User: The target is a DinB family protein from Bacteroidota: MKNKRPAANDYAPFYEPYVSKIESDDILSTLENTLEENLAFLKAIPAEKWDFSYADGKWTIKEILVHLLDAERIFASRAIRIARHDRTPLPGFDQDAYAPYMEANSRSIDSILEEYEAVRKSTITLYRNFNDKMWFRHGLASGTSVTTLALAYIIAGHEAHHFKVMRERYL

The starting design is a 79-residue minibinder: MKYFSEEDRELARKYPKKLLKSPVLASESARKNFKFIYELMQSEKPEKLLGDGISKQDYEDIFEEFREKLLEFVRKLKQ

Co-folded model of the target and the binder:
Amino acid sequence: MKNKRPAANDYAPFYEPYVSKIESDDILSTLENTLEENLAFLKAIPAEKWDFSYADGKWTIKEILVHLLDAERIFASRAIRIARHDRTPLPGFDQDAYAPYMEANSRSIDSILEEYEAVRKSTITLYRNFNDKMWFRHGLASGTSVTTLALAYIIAGHEAHHFKVMRERYL
Amino acid sequence: MKYFSEEDRELARKYPKKLLKSPVLASESARKNFKFIYELMQSEKPEKLLGDGISKQDYEDIFEEFREKLLEFVRKLKQ
Repeated sequence: MKNKRPAANDYAPFYEPYVSKIESDDILSTLENTLEENLAFLKAIPAEKWDFSYADGKWTIKEILVHLLDAERIFASRAIRIARHDRTPLPGFDQDAYAPYMEANSRSIDSILEEYEAVRKSTITLYRNFNDKMWFRHGLASGTSVTTLALAYIIAGHEAHHFKVMRERYL
Repeated sequence: MKYFSEEDRELARKYPKKLLKSPVLASESARKNFKFIYELMQSEKPEKLLGDGISKQDYEDIFEEFREKLLEFVRKLKQ
């Protein structure tokens, strides 16, 4: 979807910090390019850093990545349902409530990298096959209206936020 | 309020309109981010504005970035 950004009412205001991280108006190319870039970045992180958090109470890199993967799957699942004209109000989710149950720190780096690539390819292939009706369809998630286009920007922007934080605070 | 100090709230109240026109918020994206953070700082119940799928760490890191931009702007106003 080239030359299209979500309008202000196409996502809840609390997603603005994510949507605003994406300057491009070609969100599909952004998802494709960030897979390549971010996978290379992750593979270059020294193994010992994956268990590092920059302050007490902050996530490790492993926890950040598993959190990103959980969120992408949930946002992509919403995109599927909305694109299929499912009008069911979709529930919210609490990422902080999930964190102690992820057990991300017991996972191998290779398992996380494998999942990262798989999840992003699944998102890319889903969105690549949307027509214009599917890209602009509205649904209801966590009590607010959202489009499938906005969900793609939220996925990309949420990732961009965390990779910026990793570069600035963890490495 | 766990996410906001009273200093943060006072700062947001003091500079809302001037900050929206500031070079620190030169991009449309930066202005939209400031508007959301400003509304959150002014809310008596910020938890009702906090979002689906956004972690505590996300908000803390976003607020620190915003605070740094706001302090930079205030510093320039004093020059």

How does it sit?

Reply: The binder's loop from Asp52 to Ser55 lies against a largely aromatic patch of the target, including Phe14, Tyr15, Tyr18 and Phe93. Binder helix 2 rests near target Pro13 and Pro17, while helix 3 reaches target Lys21, Lys58 and His161. All structures and binding changes here come from computer predictions of each variant's interface, not from measurements.

User: What's the binding outcome of the first trial, N33Q/F36V?

Reply: Binder Asn33 rests on target Pro17, and Phe36 on target Pro13 and Phe14. No meaningful shift is predicted, so the parent, meaning the best design so far, stays. Gln33 keeps its proline contact and Val36 meets target Glu16 instead, suggesting some tolerance here.

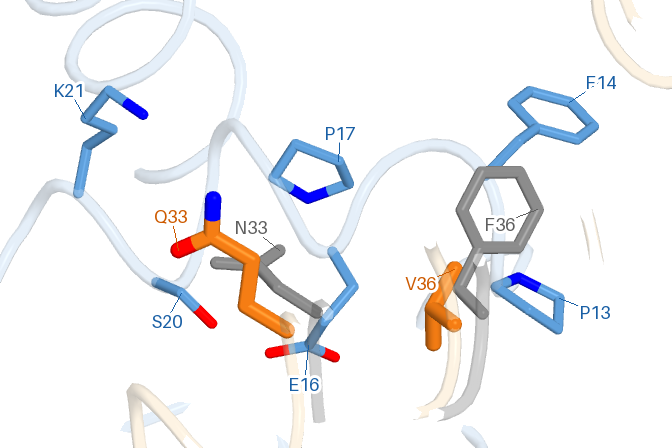
N33Q/F36V near target Pro13, Phe14, Glu16 and Pro17, with old side chains gray, new ones orange and target residues blue. In every panel, a dashed line is a polar contact in that particular model; the text follows the consensus of the predictions, so the two can differ.

User: Give me a call on D52Y/D61K: keep, cut, or indifferent?

Reply: Binder Asp52 forms a salt bridge with target Arg78 and hydrogen-bonds to Tyr15 and the Phe93 backbone; binder Asp61 bonds to target Tyr54. Cut; predicted binding worsens greatly. No reliable pose emerges, though losing either carboxylate could be responsible.

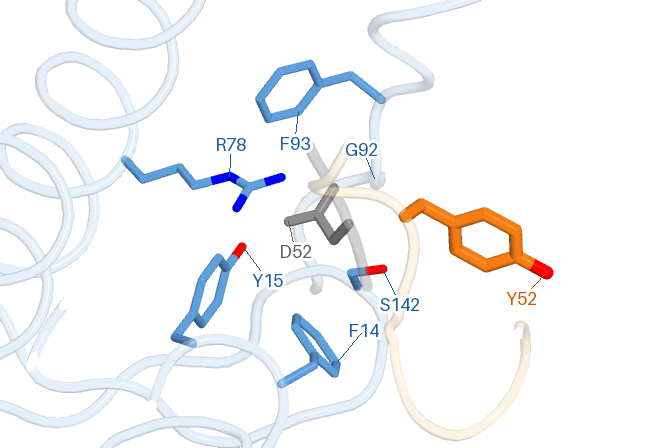
D52Y laid onto the parent's pose, near target Tyr15, Arg78 and Phe93.

User: Will the target be bound less tightly after D52Y/E60T?

Reply: Binder Asp52 and Glu60 pair with target Arg78 and Lys58, respectively. Yes, less tightly, according to the prediction. The binder's placement is uncertain, but neither neutral replacement can form a salt bridge.

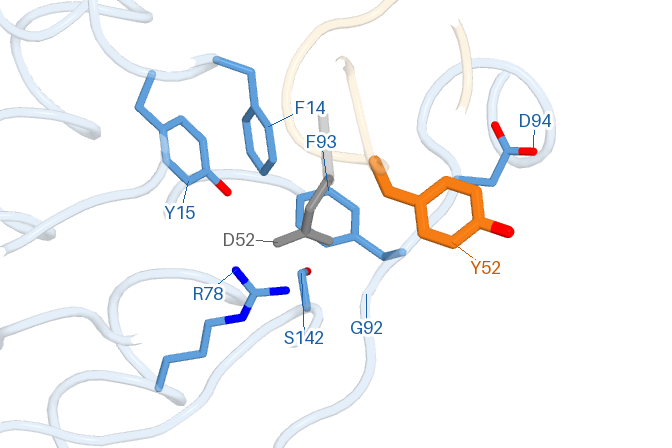
D52Y with target Tyr15, Arg78, Phe93 and Asp94.

User: What does G51F/D52L do to binding?

Reply: Binder Gly51 grazes target Phe14, beside Asp52 and its polar network. A large reduction is predicted, with no dependable pose. Leucine approximates aspartate's size without its charge or side-chain hydrogen bonds, though phenylalanine might also strain the loop.

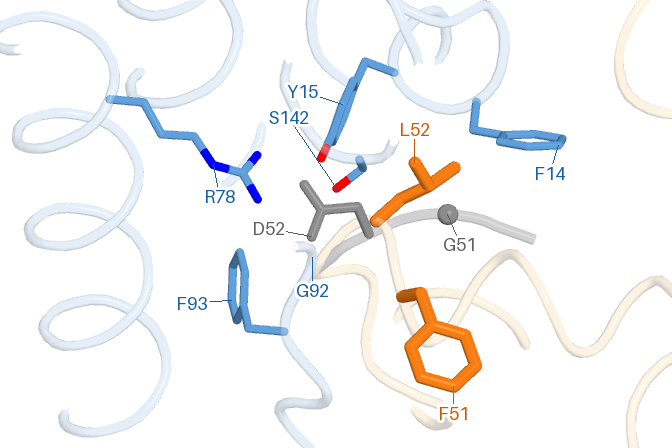
G51F/D52L with target Phe14, Tyr15 and Arg78.

User: Keep, cut, or indifferent on G53H/I54Y?

Reply: Binder Gly53 bonds backbone to backbone with target Phe93, and Ile54 nestles against target Phe14, Tyr15 and Tyr18. Cut; modelled binding worsens. The new contacts are unresolved, but two added rings may be hard to fit together.

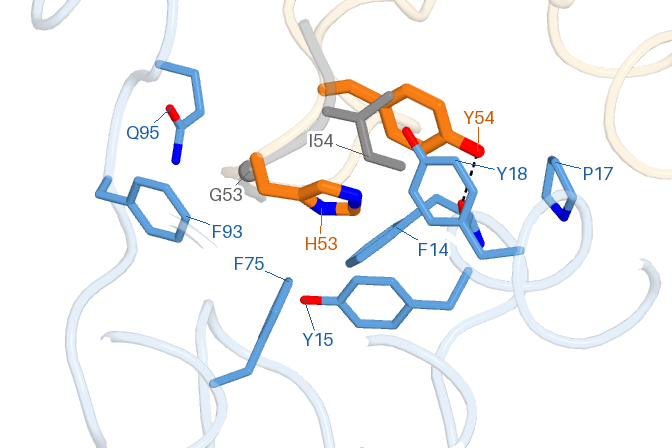
G53H/I54Y with target Phe14, Tyr15, Tyr18 and Phe93.

User: Does D52Y/I54K loosen binding?

Reply: Binder Asp52 holds target Arg78, while Ile54 covers the target's aromatic patch. Yes, binding is expected to be far weaker. No pose is trustworthy; plausibly, losing a salt bridge and putting a charge on a hydrophobic surface both cost something.

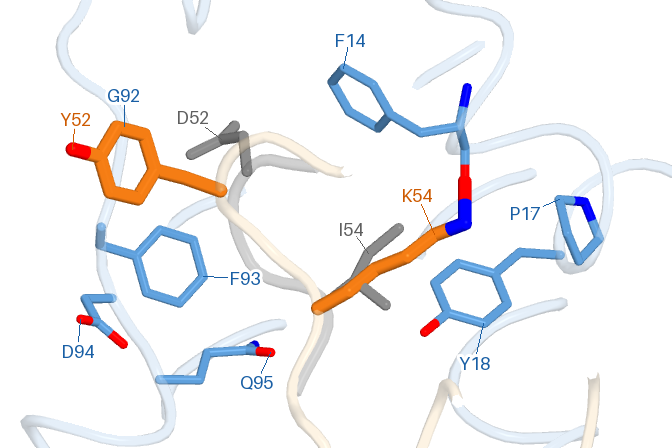
D52Y/I54K with target Phe14, Tyr18 and Phe93.

User: What's the outcome of S55Y/D58T?

Reply: Binder Ser55 touches target Trp59, and Asp58 hydrogen-bonds to target Tyr18 and His162. A large predicted reduction. Without a settled pose, crowding by tyrosine cannot be separated from the loss of aspartate's bonds.

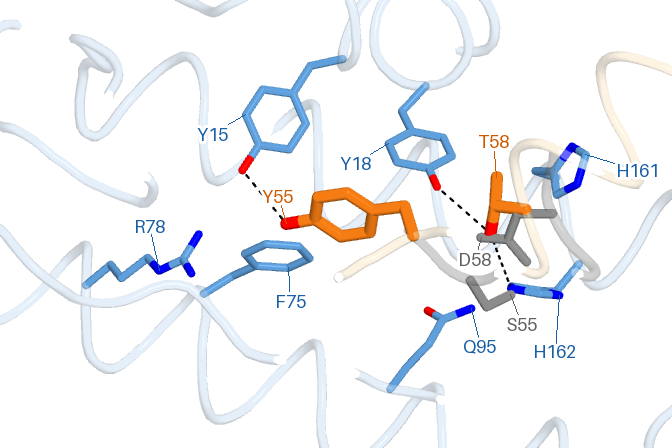
S55Y/D58T with target Tyr18, His161 and His162.

User: Your call on L50V/D58Q/I62K?

Reply: Binder Leu50 skims target Phe14, Asp58 bonds to target Tyr18 and His162, and Ile62 lies against target Pro17 and His161. Cut; computed binding falls sharply. The geometry is uncertain, but glutamine may be too long, or lysine too polar, for its site.

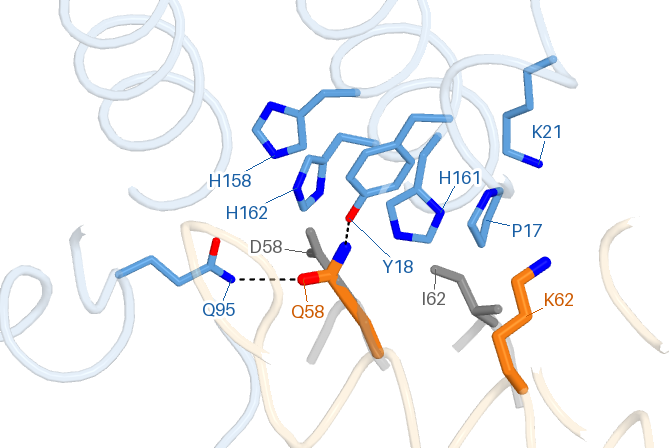
D58Q/I62K with target Pro17, Tyr18, His161 and His162.

User: Will the target be held less tightly after G53M/D58S?

Reply: Binder Gly53 offers only its backbone to target Phe93, while Asp58 engages target Tyr18 and His162. No, far more tightly in the prediction, and this becomes the parent. Met53 fits among target Tyr15, Ala71, Phe75, Phe93 and Gln95, and Ser58 hydrogen-bonds to target His161. The pose shifts, bringing binder Glu28 to target Asn9 and binder Lys32 to target Ala8. Filling a mostly hydrophobic pocket may help, as may a smaller residue at 58, but neither replacement is tested alone.

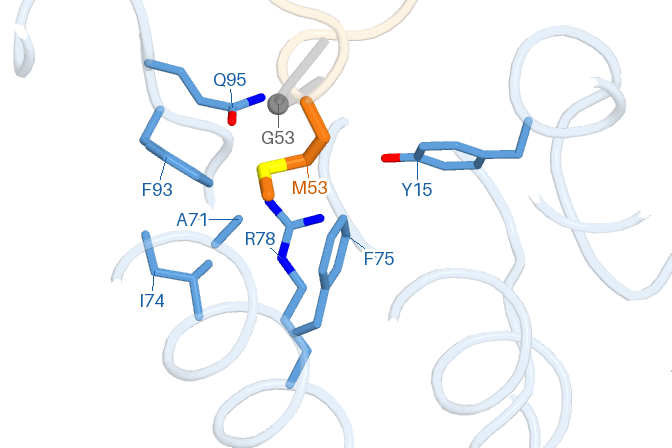
G53M with target Tyr15, Ala71, Phe75 and Phe93.

User: How does binding respond to M53G/E65Q?

Reply: Binder Met53 fills that pocket, and Glu65 pairs with target Lys21. A large reduction is predicted. Gly53 regains its backbone bond to target Phe93, Gln65 makes only glancing contacts, and helix 2 slips back toward its starting contacts. The emptied pocket, the lost salt bridge or both could explain it.

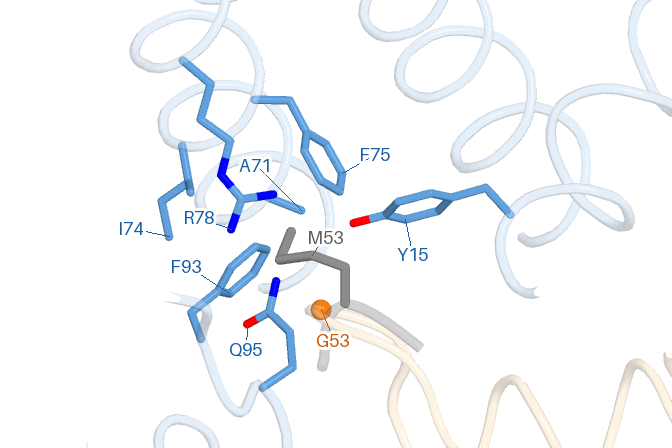
M53G with target Ala71, Phe75 and Phe93.

User: Is K32T/Q57I a keep, a cut, or neither?

Reply: Binder Lys32 hydrogen-bonds to the target backbone at Ala8 and Tyr11, and Gln57 does so at target Gly57 and Trp59. Cut; predicted binding is far worse. No clear pose results, but these short, branched replacements probably cannot reproduce those bonds.

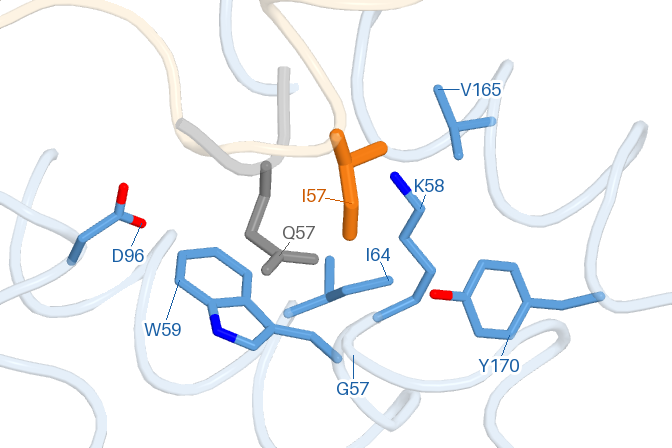
Q57I with target Gly57, Lys58 and Trp59.

User: Will S29R/M53G/Q57D weaken the hold?

Reply: Binder Ser29 hardly reaches target Ala8, Met53 occupies the pocket, and Gln57 bonds to the target loop around Trp59. No, a tighter hold is predicted, making this the parent. Arg29 forms a salt bridge with target Glu16 and hydrogen-bonds to Tyr11 and the Pro6 backbone. Binder Asp57 keeps the bond to target Trp59, and Gly53's backbone bonds to target Tyr18 and Gln95. Arginine's reach may drive the gain, though it is not isolated. Methionine is evidently dispensable in this combination.

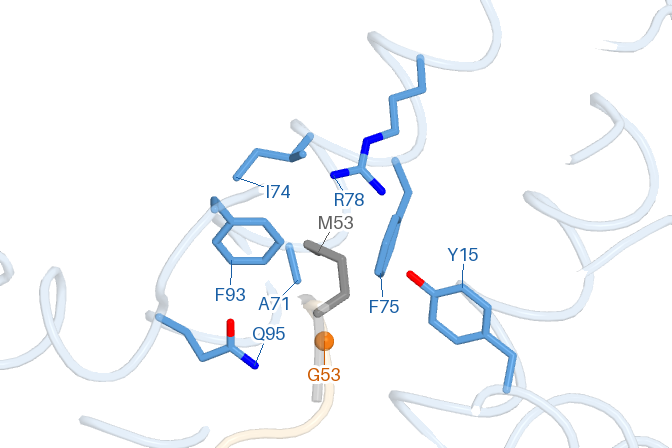
M53G with target Tyr15, Phe75 and Gln95.

User: What's the binding outcome of P16K/E60D?

Reply: Binder Pro16, in helix 1, has no lasting target contact, while Glu60 pairs with target Lys58. A predicted improvement, and both replacements enter the parent. Asp60 keeps the salt bridge and Lys16 stays off the interface, so the contacts don't explain the gain.

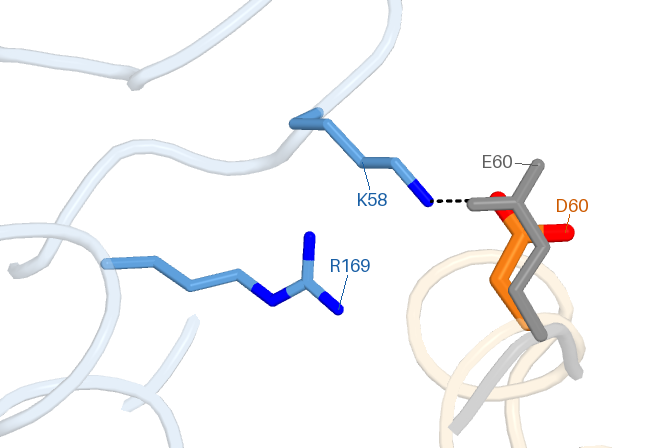
E60D with target Lys58 and Arg169.

User: Give me a call on E28L/D52E/K56E.

Reply: Binder Glu28 bonds to target Asn9, Asp52 to partners including target Tyr15, Arg78 and Ser142, and Lys56's backbone to target Asp96. Cut; modelled binding worsens. Leu28 loses its hydrogen bond. Glu52 keeps the salt bridge but drops the side-chain bonds to target Tyr15 and Ser142, suggesting that length matters as well as charge. Glu56 may also repel target Asp96.

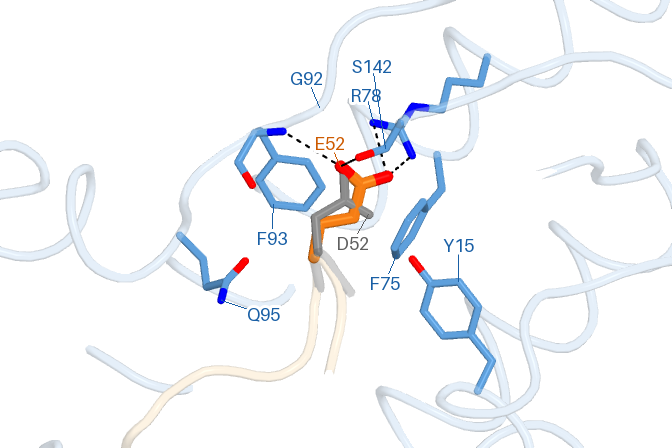
D52E with target Tyr15, Arg78 and Ser142.

User: Is the target bound less tightly after L50I/I54N?

Reply: Binder Leu50 brushes target Phe14, and Ile54 presses against target Phe14 and Tyr18. Yes, less tightly, as modelled. Ile50 remains peripheral, while Asn54 hydrogen-bonds to target Tyr18 but leaves Phe14. Binder Gly53 also loses its bond to that tyrosine. The new polar bond seems a poor exchange for hydrophobic packing.

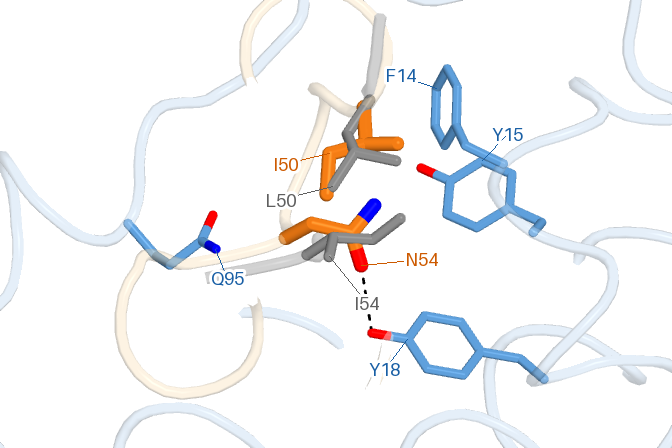
L50I/I54N with target Phe14, Tyr18 and Gln95.

User: What comes of G53K/D60W?

Reply: Binder Gly53's backbone bonds to target Tyr18, Gln95 and His158, and Asp60 pairs with target Lys58. A large reduction in predicted binding. Lys53 lies against target Asp94 rather than filling the pocket, Trp60 finds no stable partner, and binder Asp52 loses its bond to target Phe93. A disturbed loop and the missing salt bridge may both contribute.

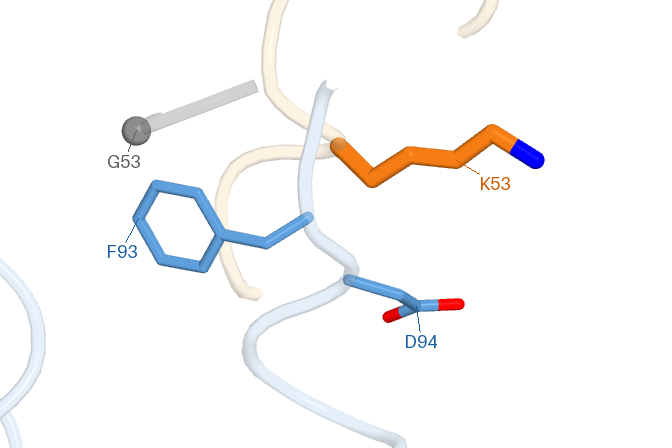
G53K near target Phe93 and Asp94, with the old binder laid onto the new pose.

User: Keep, cut, or indifferent on S5T/R67K?

Reply: Neither binder Ser5, in a loop, nor Arg67, in helix 3, consistently meets the target. Indifferent; computed binding is flat, and the parent stays. Both replacements are conservative and remain off the interface, which probably explains it.

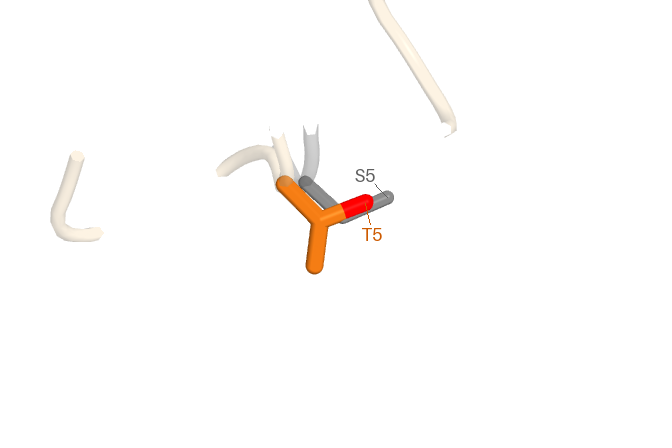
S5T, with no target residue close enough to draw.

User: Will E28A/L49F make binding looser?

Reply: Binder Glu28 touches target Ala8 and bonds to Asn9, while binder Leu49 grazes target Phe14. No, it is predicted to be about equally tight, so the parent stands. Ala28 and Phe49 only brush the target, suggesting that the lost hydrogen bond matters little.

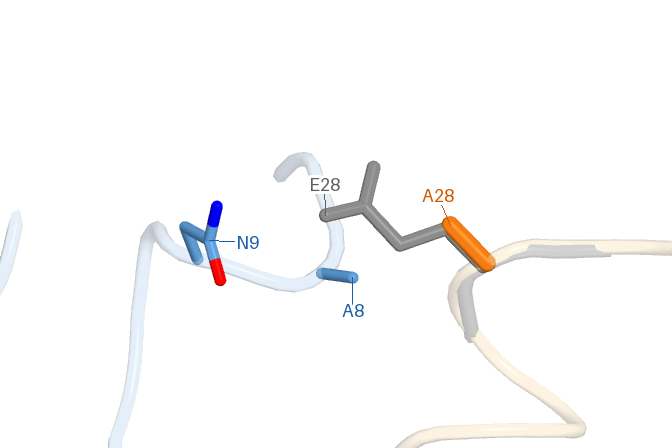
E28A with target Ala8 and Asn9.

User: Which design is best overall?

Reply: The one carrying S29R/Q57D/D58S/E60D at the interface and P16K away from it, predicted to bind far better than the start: MKYFSEEDRELARKYKKKLLKSPVLASERARKNFKFIYELMQSEKPEKLLGDGISKDSYDDIFEEFREKLLEFVRKLKQ

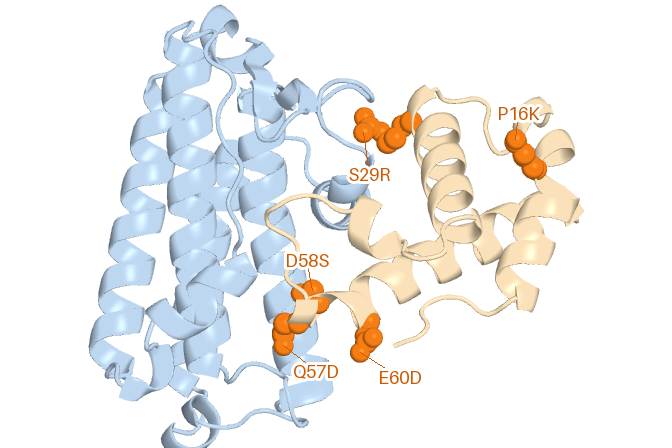
The final complex, with the target pale blue, the binder pale orange and side chains that differ from the start as orange spheres.

User: What does this target want from a binder?

Reply: The predictions favor a binder loop with Asp52 facing target Arg78 and hydrophobic Ile54 against target Phe14 and Tyr18. Position 53 can take glycine or pocket-filling methionine, depending on the accompanying replacements.

In helix 2, they favor long, basic Arg29 and Lys32 reaching the target's N-terminal loop. In helix 3, they favor a polar residue at 57 for the target's Trp59 backbone, small Ser58 and hydrophobic Ile62 beside target His161, and acids at 60, 61 and 65 facing target Lys58, Arg169 and Lys21.

They disfavor replacing binder Asp52, making position 54 polar, putting lysine at 53 or removing those helix 3 acids. Every trial combines replacements, so these preferences for individual positions remain inferences.